User: The target is 2,4-dihydroxyhept-2-ene-1,7-dioic acid aldolase from Halotalea alkalilenta, possibly just one domain of it, and the binder is an antibody Fv.

Target sequence: MPVSHALTSTTNPELVINKLKRHWAHKENLTLSEHTDGLLIQFSRGRCLLTTQGNTLVAQLDSDDEAAHGHLETVMKEHLERFSPRDETLVLEWRRG

Starting antibody: VH: QVQLQQSGAELMKPGASVKISCKATGYTNDYPALAWVKQRPGHGLEWIGEINPFIGLINYNEKFKGKATFTADTSSNTAYMQLSSLTSEDSAVYYCARARIKYGALDYWGQGTTLTVSS VL: DIQMTQTTSSLSASLGDRVTISCRASQDIEDYLNWYQQKPDGTVKLLIYYTSKLHSGVPSRFSGSGSGTDYSLTISNLEQEDIATYFCQQTDLYPFTFGGGTKLEIK

The two are predicted to dock like this:
Amino acid sequence: MPVSHALTSTTNPELVINKLKRHWAHKENLTLSEHTDGLLIQFSRGRCLLTTQGNTLVAQLDSDDEAAHGHLETVMKEHLERFSPRDETLVLEWRRG
Amino acid sequence: QVQLQQSGAELMKPGASVKISCKATGYTNDYPALAWVKQRPGHGLEWIGEINPFIGLINYNEKFKGKATFTADTSSNTAYMQLSSLTSEDSAVYYCARARIKYGALDYWGQGTTLTVSS
Amino acid sequence: DIQMTQTTSSLSASLGDRVTISCRASQDIEDYLNWYQQKPDGTVKLLIYYTSKLHSGVPSRFSGSGSGTDYSLTISNLEQEDIATYFCQQTDLYPFTFGGGTKLEIK
Repeated sequence: MPVSHALTSTTNPELVINKLKRHWAHKENLTLSEHTDGLLIQFSRGRCLLTTQGNTLVAQLDSDDEAAHGHLETVMKEHLERFSPRDETLVLEWRRG
Repeated sequence: QVQLQQSGAELMKPGASVKISCKATGYTNDYPALAWVKQRPGHGLEWIGEINPFIGLINYNEKFKGKATFTADTSSNTAYMQLSSLTSEDSAVYYCARARIKYGALDYWGQGTTLTVSS
Repeated sequence: DIQMTQTTSSLSASLGDRVTISCRASQDIEDYLNWYQQKPDGTVKLLIYYTSKLHSGVPSRFSGSGSGTDYSLTISNLEQEDIATYFCQQTDLYPFTFGGGTKLEIK
């Protein structure tokens, strides 16, 4: 089961998570579960846990297979970068393991 | 050179169903999210919804829930929209378009499929 | 739903003119505003995304600006090929919505 993680600096990681939650609140085939400092996103073929540690957005993605993993990496990277706080440009880089 | 080729014009009777196809070619390593758009004379453009077939995400405009159903065949890079229980209000040109995730832009559009529903 | 309003539905201008097409959102859309051109034959192309970013292959005489609820598309040095209908679209919140369109004609 492929696993990736990313640590991304931002002045407001909670804002990024909240914008994503709002954007996906009514999406079919996806479940959002709130945690104390984060959000668990359940896809049909994988899951992503988003948490915050100070000014760091912490993302962990695990998937059922390699094909799904590549697509989920792209989806998560582009959505999280889309929700950059104003005047910031988030760059999320996945690392395997 | 991304291309989206849609199925041809359809003439249908009220109460029937129709399935419009959108075949994507010329993609580089991007996965496509595909949007569907309706255009009636005098009504502008309406976003019906979008599908990302590789991760199973579908978003319908609530106005079109129950009317439109999206499916896809990833092995042929073809997306489908089925319209059910057709009425004259469904007569329109329907576009598919590639939806970019980051800004939601529809950066390549199909040629459109004209649907005429006549009693 | 976020309502997008293009108050000018039709606009006539002369070749070489500078024209500005306005688009207003019913709430702040945080610059998630795209512009499309639809030619008379039905062909649709992306012009501008995220308020001001020029899509690949689009002539530099097209530009976009705005923030919050108020956005505009500017065409400088109007050319015959610019005869089209122009639509704005917000992509801040689902369902994504379009403006009613502005049809541009050359006098």

What is the site like?

Reply: It is mostly helical, with adjoining loops and a little strand. Basic side chains such as Lys19, Arg22, Lys27, Arg82 and Arg86 lie alongside histidines and hydrophobic residues such as Leu72 and Val75. All structures and outcomes here come from computation, and no experiment confirms them.

Antibody residues are marked heavy or light and numbered sequentially along each chain, while unmarked residues are the target's. Each variant is compared with the baseline, the best design so far.

User: What happens with heavy p.Lys102Pro and light p.Thr91Gln?

Reply: The variant is a poorer predicted binder. In the baseline, heavy Lys102 in CDR-H3 rests against Arg82, and light Thr91 in CDR-L3 hydrogen-bonds to it through the backbone. Proline's rigidity or glutamine's length may disturb that arrangement, but the variant has no reliable pose to show which.

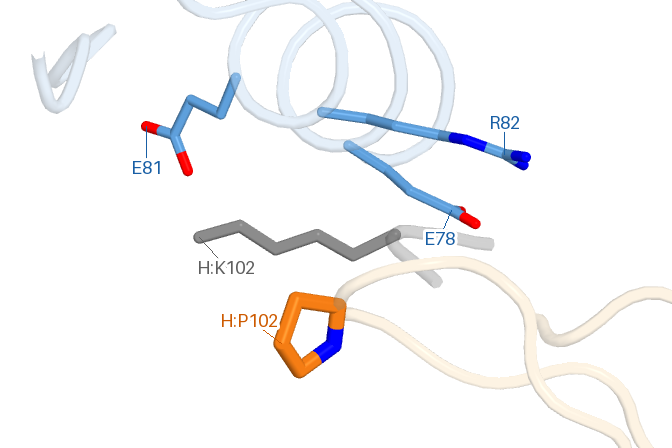
Heavy p.Lys102Pro near Glu78, Glu81 and Arg82, with the old side chain gray, the new one orange and target residues blue. These views use one predicted model apiece and draw its polar contacts as dashes; a bond that most other predictions lack is treated as absent in the text.

User: And light p.Asp31Ser with light p.Tyr94His?

Reply: That is a large predicted loss. Light Asp31 forms a salt bridge with Arg86, while light Tyr94 packs against His23 and hydrogen-bonds to Lys27. The new contacts are uncertain, but serine lacks the charge and histidine has less reach.

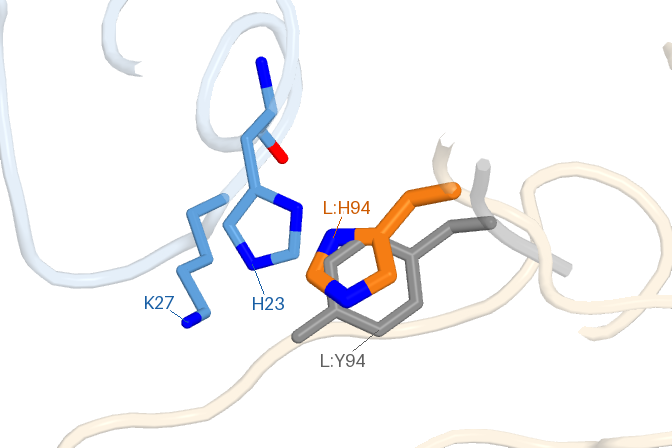
Light p.Tyr94His beside His23 and Lys27.

User: Suppose light p.Asp31Ser is paired with light p.Asp92Glu instead.

Reply: Predicted binding is weaker, and the pose is unresolved. The charge facing Arg86 is again removed. Light Asp92 pairs with Arg22, and glutamate keeps that charge but may misplace it. The shared serine is a suspect, though neither variant isolates it.

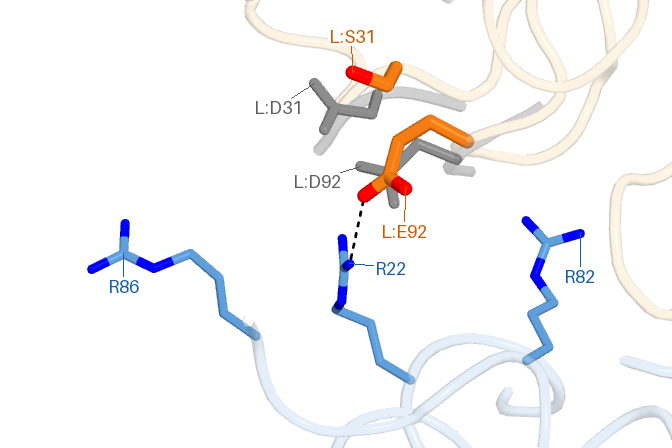
Light p.Asp92Glu and p.Asp31Ser with Arg22, Arg82 and Arg86.

User: How do heavy p.Ile58Val and p.Gly104Asn fare?

Reply: The modelled interaction gets much weaker. Heavy Ile58 only grazes the loop from Lys27 to Asn29, and heavy Gly104 hardly meets Arg82. Such faint contacts do not explain the result, and no dependable pose emerges. Perhaps CDR-H3 needs glycine's small size or flexibility.

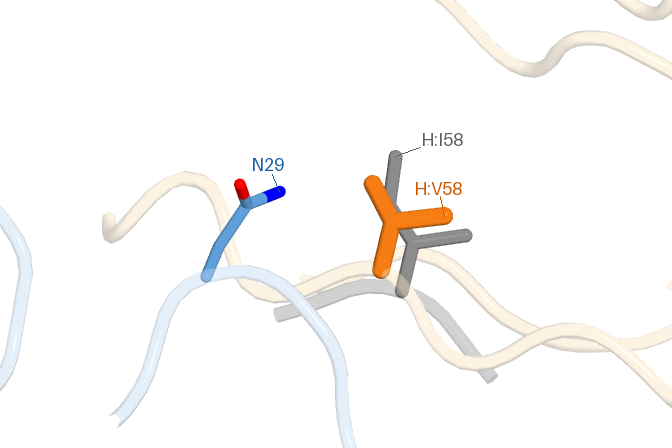
Heavy p.Ile58Val near Asn29.

User: What about heavy p.Gly56Pro with light p.Tyr32Phe and p.Thr91Arg?

Reply: This variant underperforms badly in silico and cannot be placed with confidence. Heavy Gly56 makes a backbone hydrogen bond to Asn29, which proline could upset. Light Tyr32 lies against Arg82 and hydrogen-bonds to its backbone, and phenylalanine lacks the hydroxyl. Arginine at light 91 also puts positive charge near Arg82. Any of these could contribute.

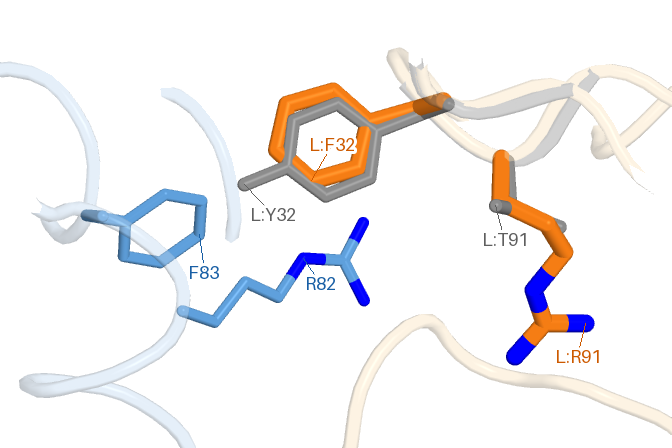
Light p.Tyr32Phe and p.Thr91Arg near Arg82 and Phe83, with the variant laid onto the baseline's pose.

User: What comes of heavy p.Phe54Val and light p.Tyr32Ala?

Reply: They give a predicted loss. The baseline sets the heavy Phe54 ring against His71 and the light Tyr32 ring against Arg82. Smaller side chains probably cover less of both, although the new arrangement is uncertain.

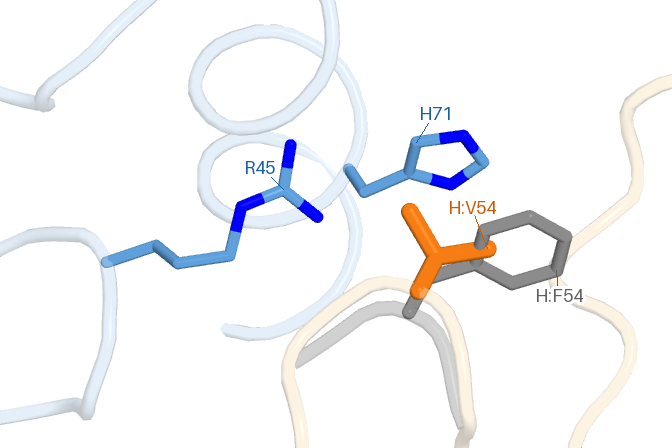
Heavy p.Phe54Val beside Arg45 and His71.

User: And heavy p.Glu50Pro together with heavy p.Asn59His?

Reply: The modelled interaction gets weaker. Both original CDR-H2 residues meet Lys27, heavy Glu50 by a salt bridge and heavy Asn59 by packing. There is no trustworthy pose, but proline cannot balance the lysine's charge and may strain the antibody's backbone.

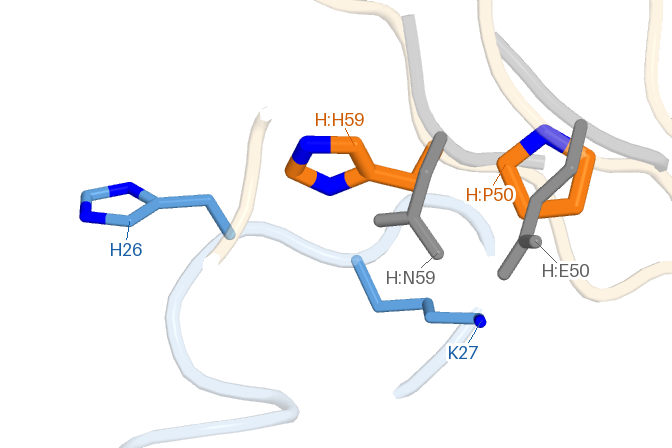
Heavy p.Asn59His and p.Glu50Pro near His26 and Lys27.

User: What do heavy p.Asn59Ala and p.Lys102Glu do?

Reply: They make a poorer predicted binder, with no clear placement. Alanine offers Lys27 less surface than heavy Asn59 does. Heavy Lys102 contacts Arg82, but Glu78 and Glu81 are also nearby and might repel a glutamate.

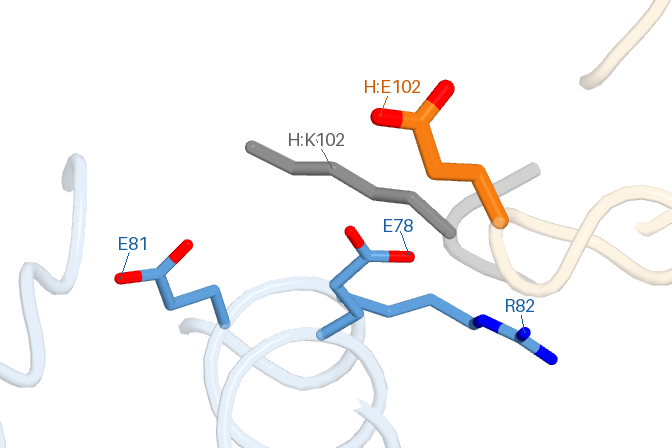
Heavy p.Lys102Glu among Glu78, Glu81 and Arg82.

User: How about heavy p.Asn59Tyr and p.Ile101His with light p.Tyr94Arg?

Reply: The combination underperforms in silico. Heavy Ile101 packs against Val75, Glu78 and His79, where histidine may be too polar. Arginine in place of light Tyr94 brings like charge toward Lys27, and tyrosine at heavy 59 adds bulk there. Without a credible pose, these remain guesses.

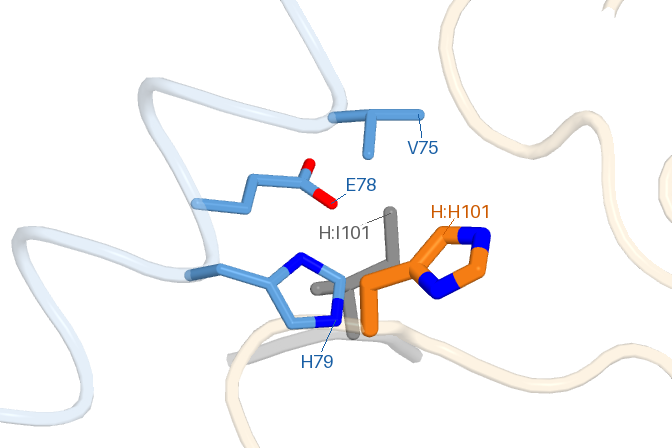
Heavy p.Ile101His facing Val75, Glu78 and His79.

User: What is the result of heavy p.Tyr31Ser and p.Ile101Phe?

Reply: Predicted binding is stronger, and this variant becomes the baseline. Heavy Phe101 keeps the backbone hydrogen bond to Arg82 and the His79 contact, while its packing shifts from Val75 and Glu78 to His23, Arg82 and Phe83. A broad ring plausibly suits these flat side chains. Heavy Ser31 only brushes His71, where tyrosine packed against His71 and Thr74, though it may still contribute.

Elsewhere, heavy Arg100 gains a salt bridge with Glu78, and light Asp92 trades its Arg22 bridge for a backbone hydrogen bond to Arg82. Heavy Lys65 loses its bridge with Glu28, and heavy Lys102 its packing on Arg82.

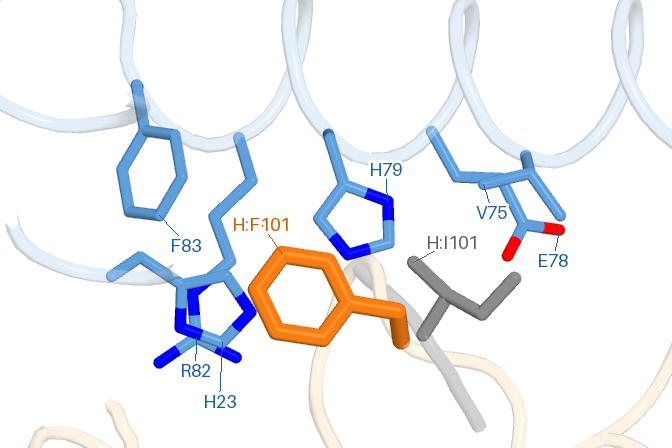
Heavy p.Ile101Phe amid His23, Val75, Glu78, His79, Arg82 and Phe83.

User: From there, what about heavy p.Ile58Leu and p.Phe101Leu?

Reply: The predicted loss is large, and the pose is indeterminate. Heavy Ile58 scarcely reaches Lys27 and Glu28, whereas heavy Phe101 sits among His23, His79, Arg82 and Phe83. Leucine is hydrophobic but may not fill the ring's space. A structural role for heavy Ile58 is also possible.

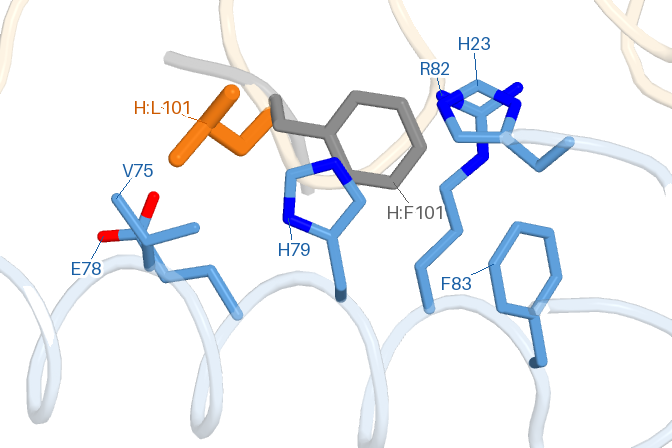
Heavy p.Phe101Leu with His23, His79, Arg82 and Phe83.

User: And heavy p.Ile55Lys with light p.Glu30Leu?

Reply: This is a much poorer predicted binder. Heavy Ile55 nestles against His71, Leu72 and Val75, and light Glu30 forms a salt bridge with Lys19. The new contacts are unknown, but both changes look mismatched: a charge at a largely hydrophobic patch, and a hydrocarbon opposite a charge.

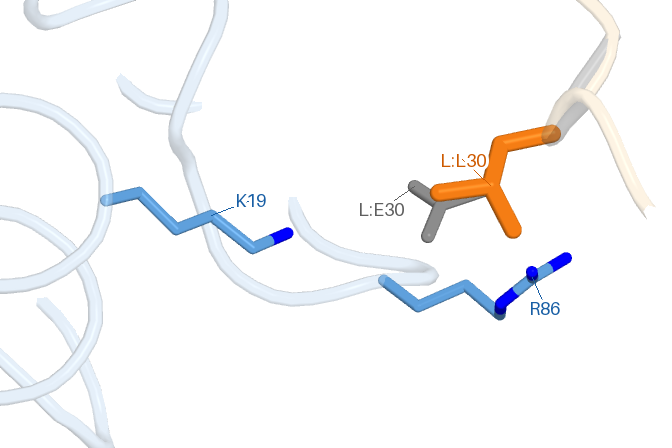
Light p.Glu30Leu near Lys19 and Arg86, with the variant superimposed on the baseline's pose.

User: What follows from heavy p.Phe101Ile and light p.Tyr32Leu?

Reply: Predicted binding is far weaker, with no convincing pose. Both original rings pack against Arg82, and light Tyr32 also hydrogen-bonds to its backbone. Branched aliphatic side chains probably replace those flat surfaces poorly.

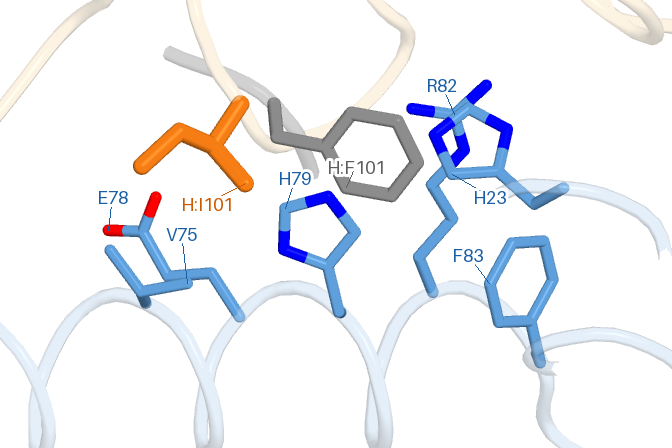
Heavy p.Phe101Ile near His23, His79, Arg82 and Phe83.

User: What if heavy p.Phe101Ile comes with heavy p.Phe54His and light p.Tyr32Trp?

Reply: The modelled interaction gets much weaker, and its geometry is unclear. Heavy 101 again loses the ring beside His79 and Phe83, heavy 54 offers His71 a more polar partner, and light 32 presents a larger ring to Arg82. Their effects cannot be separated here.

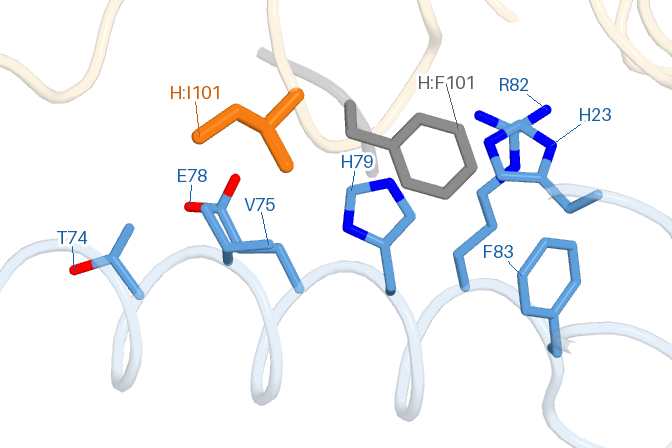
Heavy p.Phe101Ile shown with Val75, His79, Arg82 and Phe83.

User: How do light p.Glu30Asp and p.Tyr32Trp fare?

Reply: The variant outperforms the baseline in silico and replaces it. Light Asp30 keeps the salt bridge with Lys19 and adds another with Arg86, so the shorter acid seems well placed between them. Light Trp32 still packs against Arg82 but gives up tyrosine's hydrogen bond. That bond thus appears dispensable, and the previous variant's loss more likely involves its heavy changes.

New packing joins heavy Ile55 to Phe43, heavy Lys102 to Glu78 and light Leu93 to Arg22. Heavy Lys102 drops a salt bridge with Glu81, and light Asp92 its hydrogen bond to Arg82.

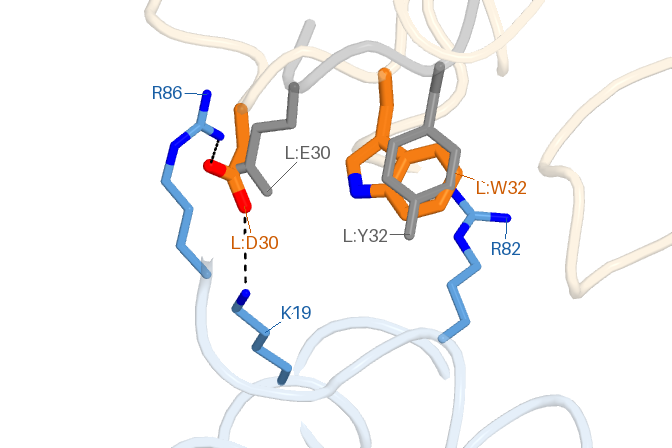
Light p.Glu30Asp and p.Tyr32Trp with Lys19, Arg82 and Arg86.

User: What about heavy p.Thr28Asp and p.Gly56Asn with light p.Phe96Tyr?

Reply: It is a predicted gain, and all three changes carry forward. Heavy 28 has no stable target contact before or after, heavy Asn56 retains the backbone hydrogen bond to Asn29, and light Tyr96 skims Arg82 as well as His23. Heavy Arg100 even loses its bridge with Glu78, so the contacts do not explain the gain.

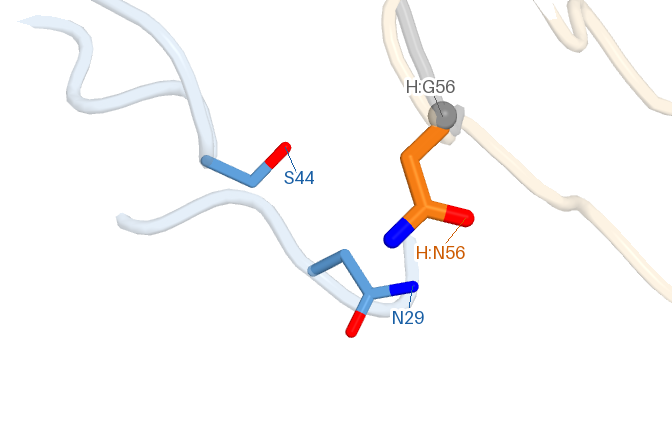
Heavy p.Gly56Asn beside Asn29 and Ser44.

User: And heavy p.Ser31Thr, p.Asn56Ile and p.Gly104Leu?

Reply: Predicted binding is much weaker. Heavy Ser31 by now hydrogen-bonds to His71 and packs against it and Thr74, and threonine keeps only the His71 contacts. Heavy Ile56 holds the Asn29 bond and adds packing on Arg45. Heavy Leu104 reaches His23 and Phe83, where glycine only grazed Arg82.

Meanwhile heavy Phe101 loses its packing on His23 and Arg82, and heavy Leu57 leaves Trp24. The leucine may crowd the phenylalanine, which would fit the earlier loss with asparagine at heavy 104.

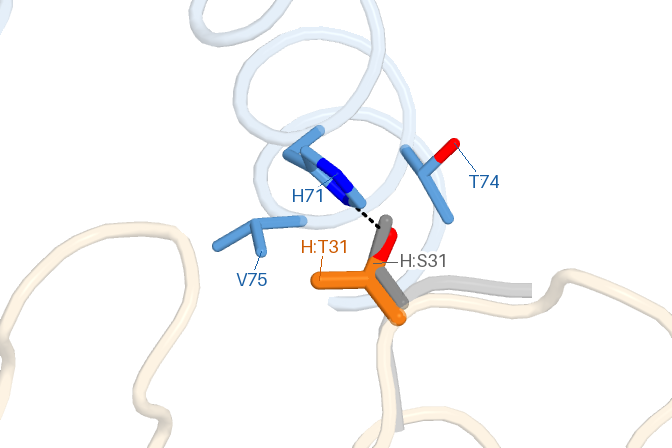
Heavy p.Ser31Thr near His71, Thr74 and Val75.

User: Which design is best overall?

Reply: It is the one carrying heavy p.Thr28Asp, p.Tyr31Ser, p.Gly56Asn and p.Ile101Phe, with light p.Glu30Asp, p.Tyr32Trp and p.Phe96Tyr. It is a far better predicted binder than the start, and its interface is modelled with confidence.

Its sequence: VH: QVQLQQSGAELMKPGASVKISCKATGYDNDSPALAWVKQRPGHGLEWIGEINPFINLINYNEKFKGKATFTADTSSNTAYMQLSSLTSEDSAVYYCARARFKYGALDYWGQGTTLTVSS VL: DIQMTQTTSSLSASLGDRVTISCRASQDIDDWLNWYQQKPDGTVKLLIYYTSKLHSGVPSRFSGSGSGTDYSLTISNLEQEDIATYFCQQTDLYPYTFGGGTKLEIK

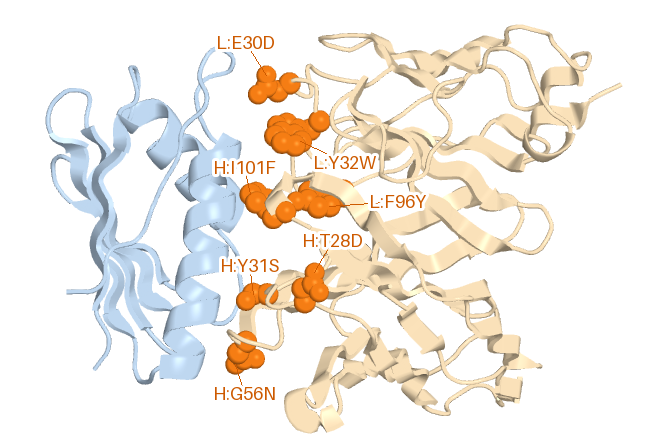
The whole final complex, with the target pale blue, the binder pale orange and side chains that differ from the start as orange spheres.

User: So what does this target want from a binder?

Reply: The predictions favor aromatic rings around Arg82: phenylalanine at heavy 101, which also meets His23, His79 and Phe83, and tryptophan or tyrosine at light 32. They favor acids at light 30 and 31 for Lys19 and Arg86, and at heavy 50 for Lys27, with light Tyr94 spanning His23 and Lys27.

In CDR-H2, they favor hydrophobic side chains: heavy Phe54 against His71, heavy Ile55 against Phe43, Leu72 and Val75, and heavy Leu57 against Trp24 and Leu30. Backbone hydrogen bonds from this loop to Glu28, Asn29, Ser44 and Arg45 complete the fit.

The changes to avoid, by these predictions, are removing those rings or acids, putting charge at heavy 55, introducing proline at the interface and enlarging heavy Gly104. Since every variant combines changes, each single preference remains an inference.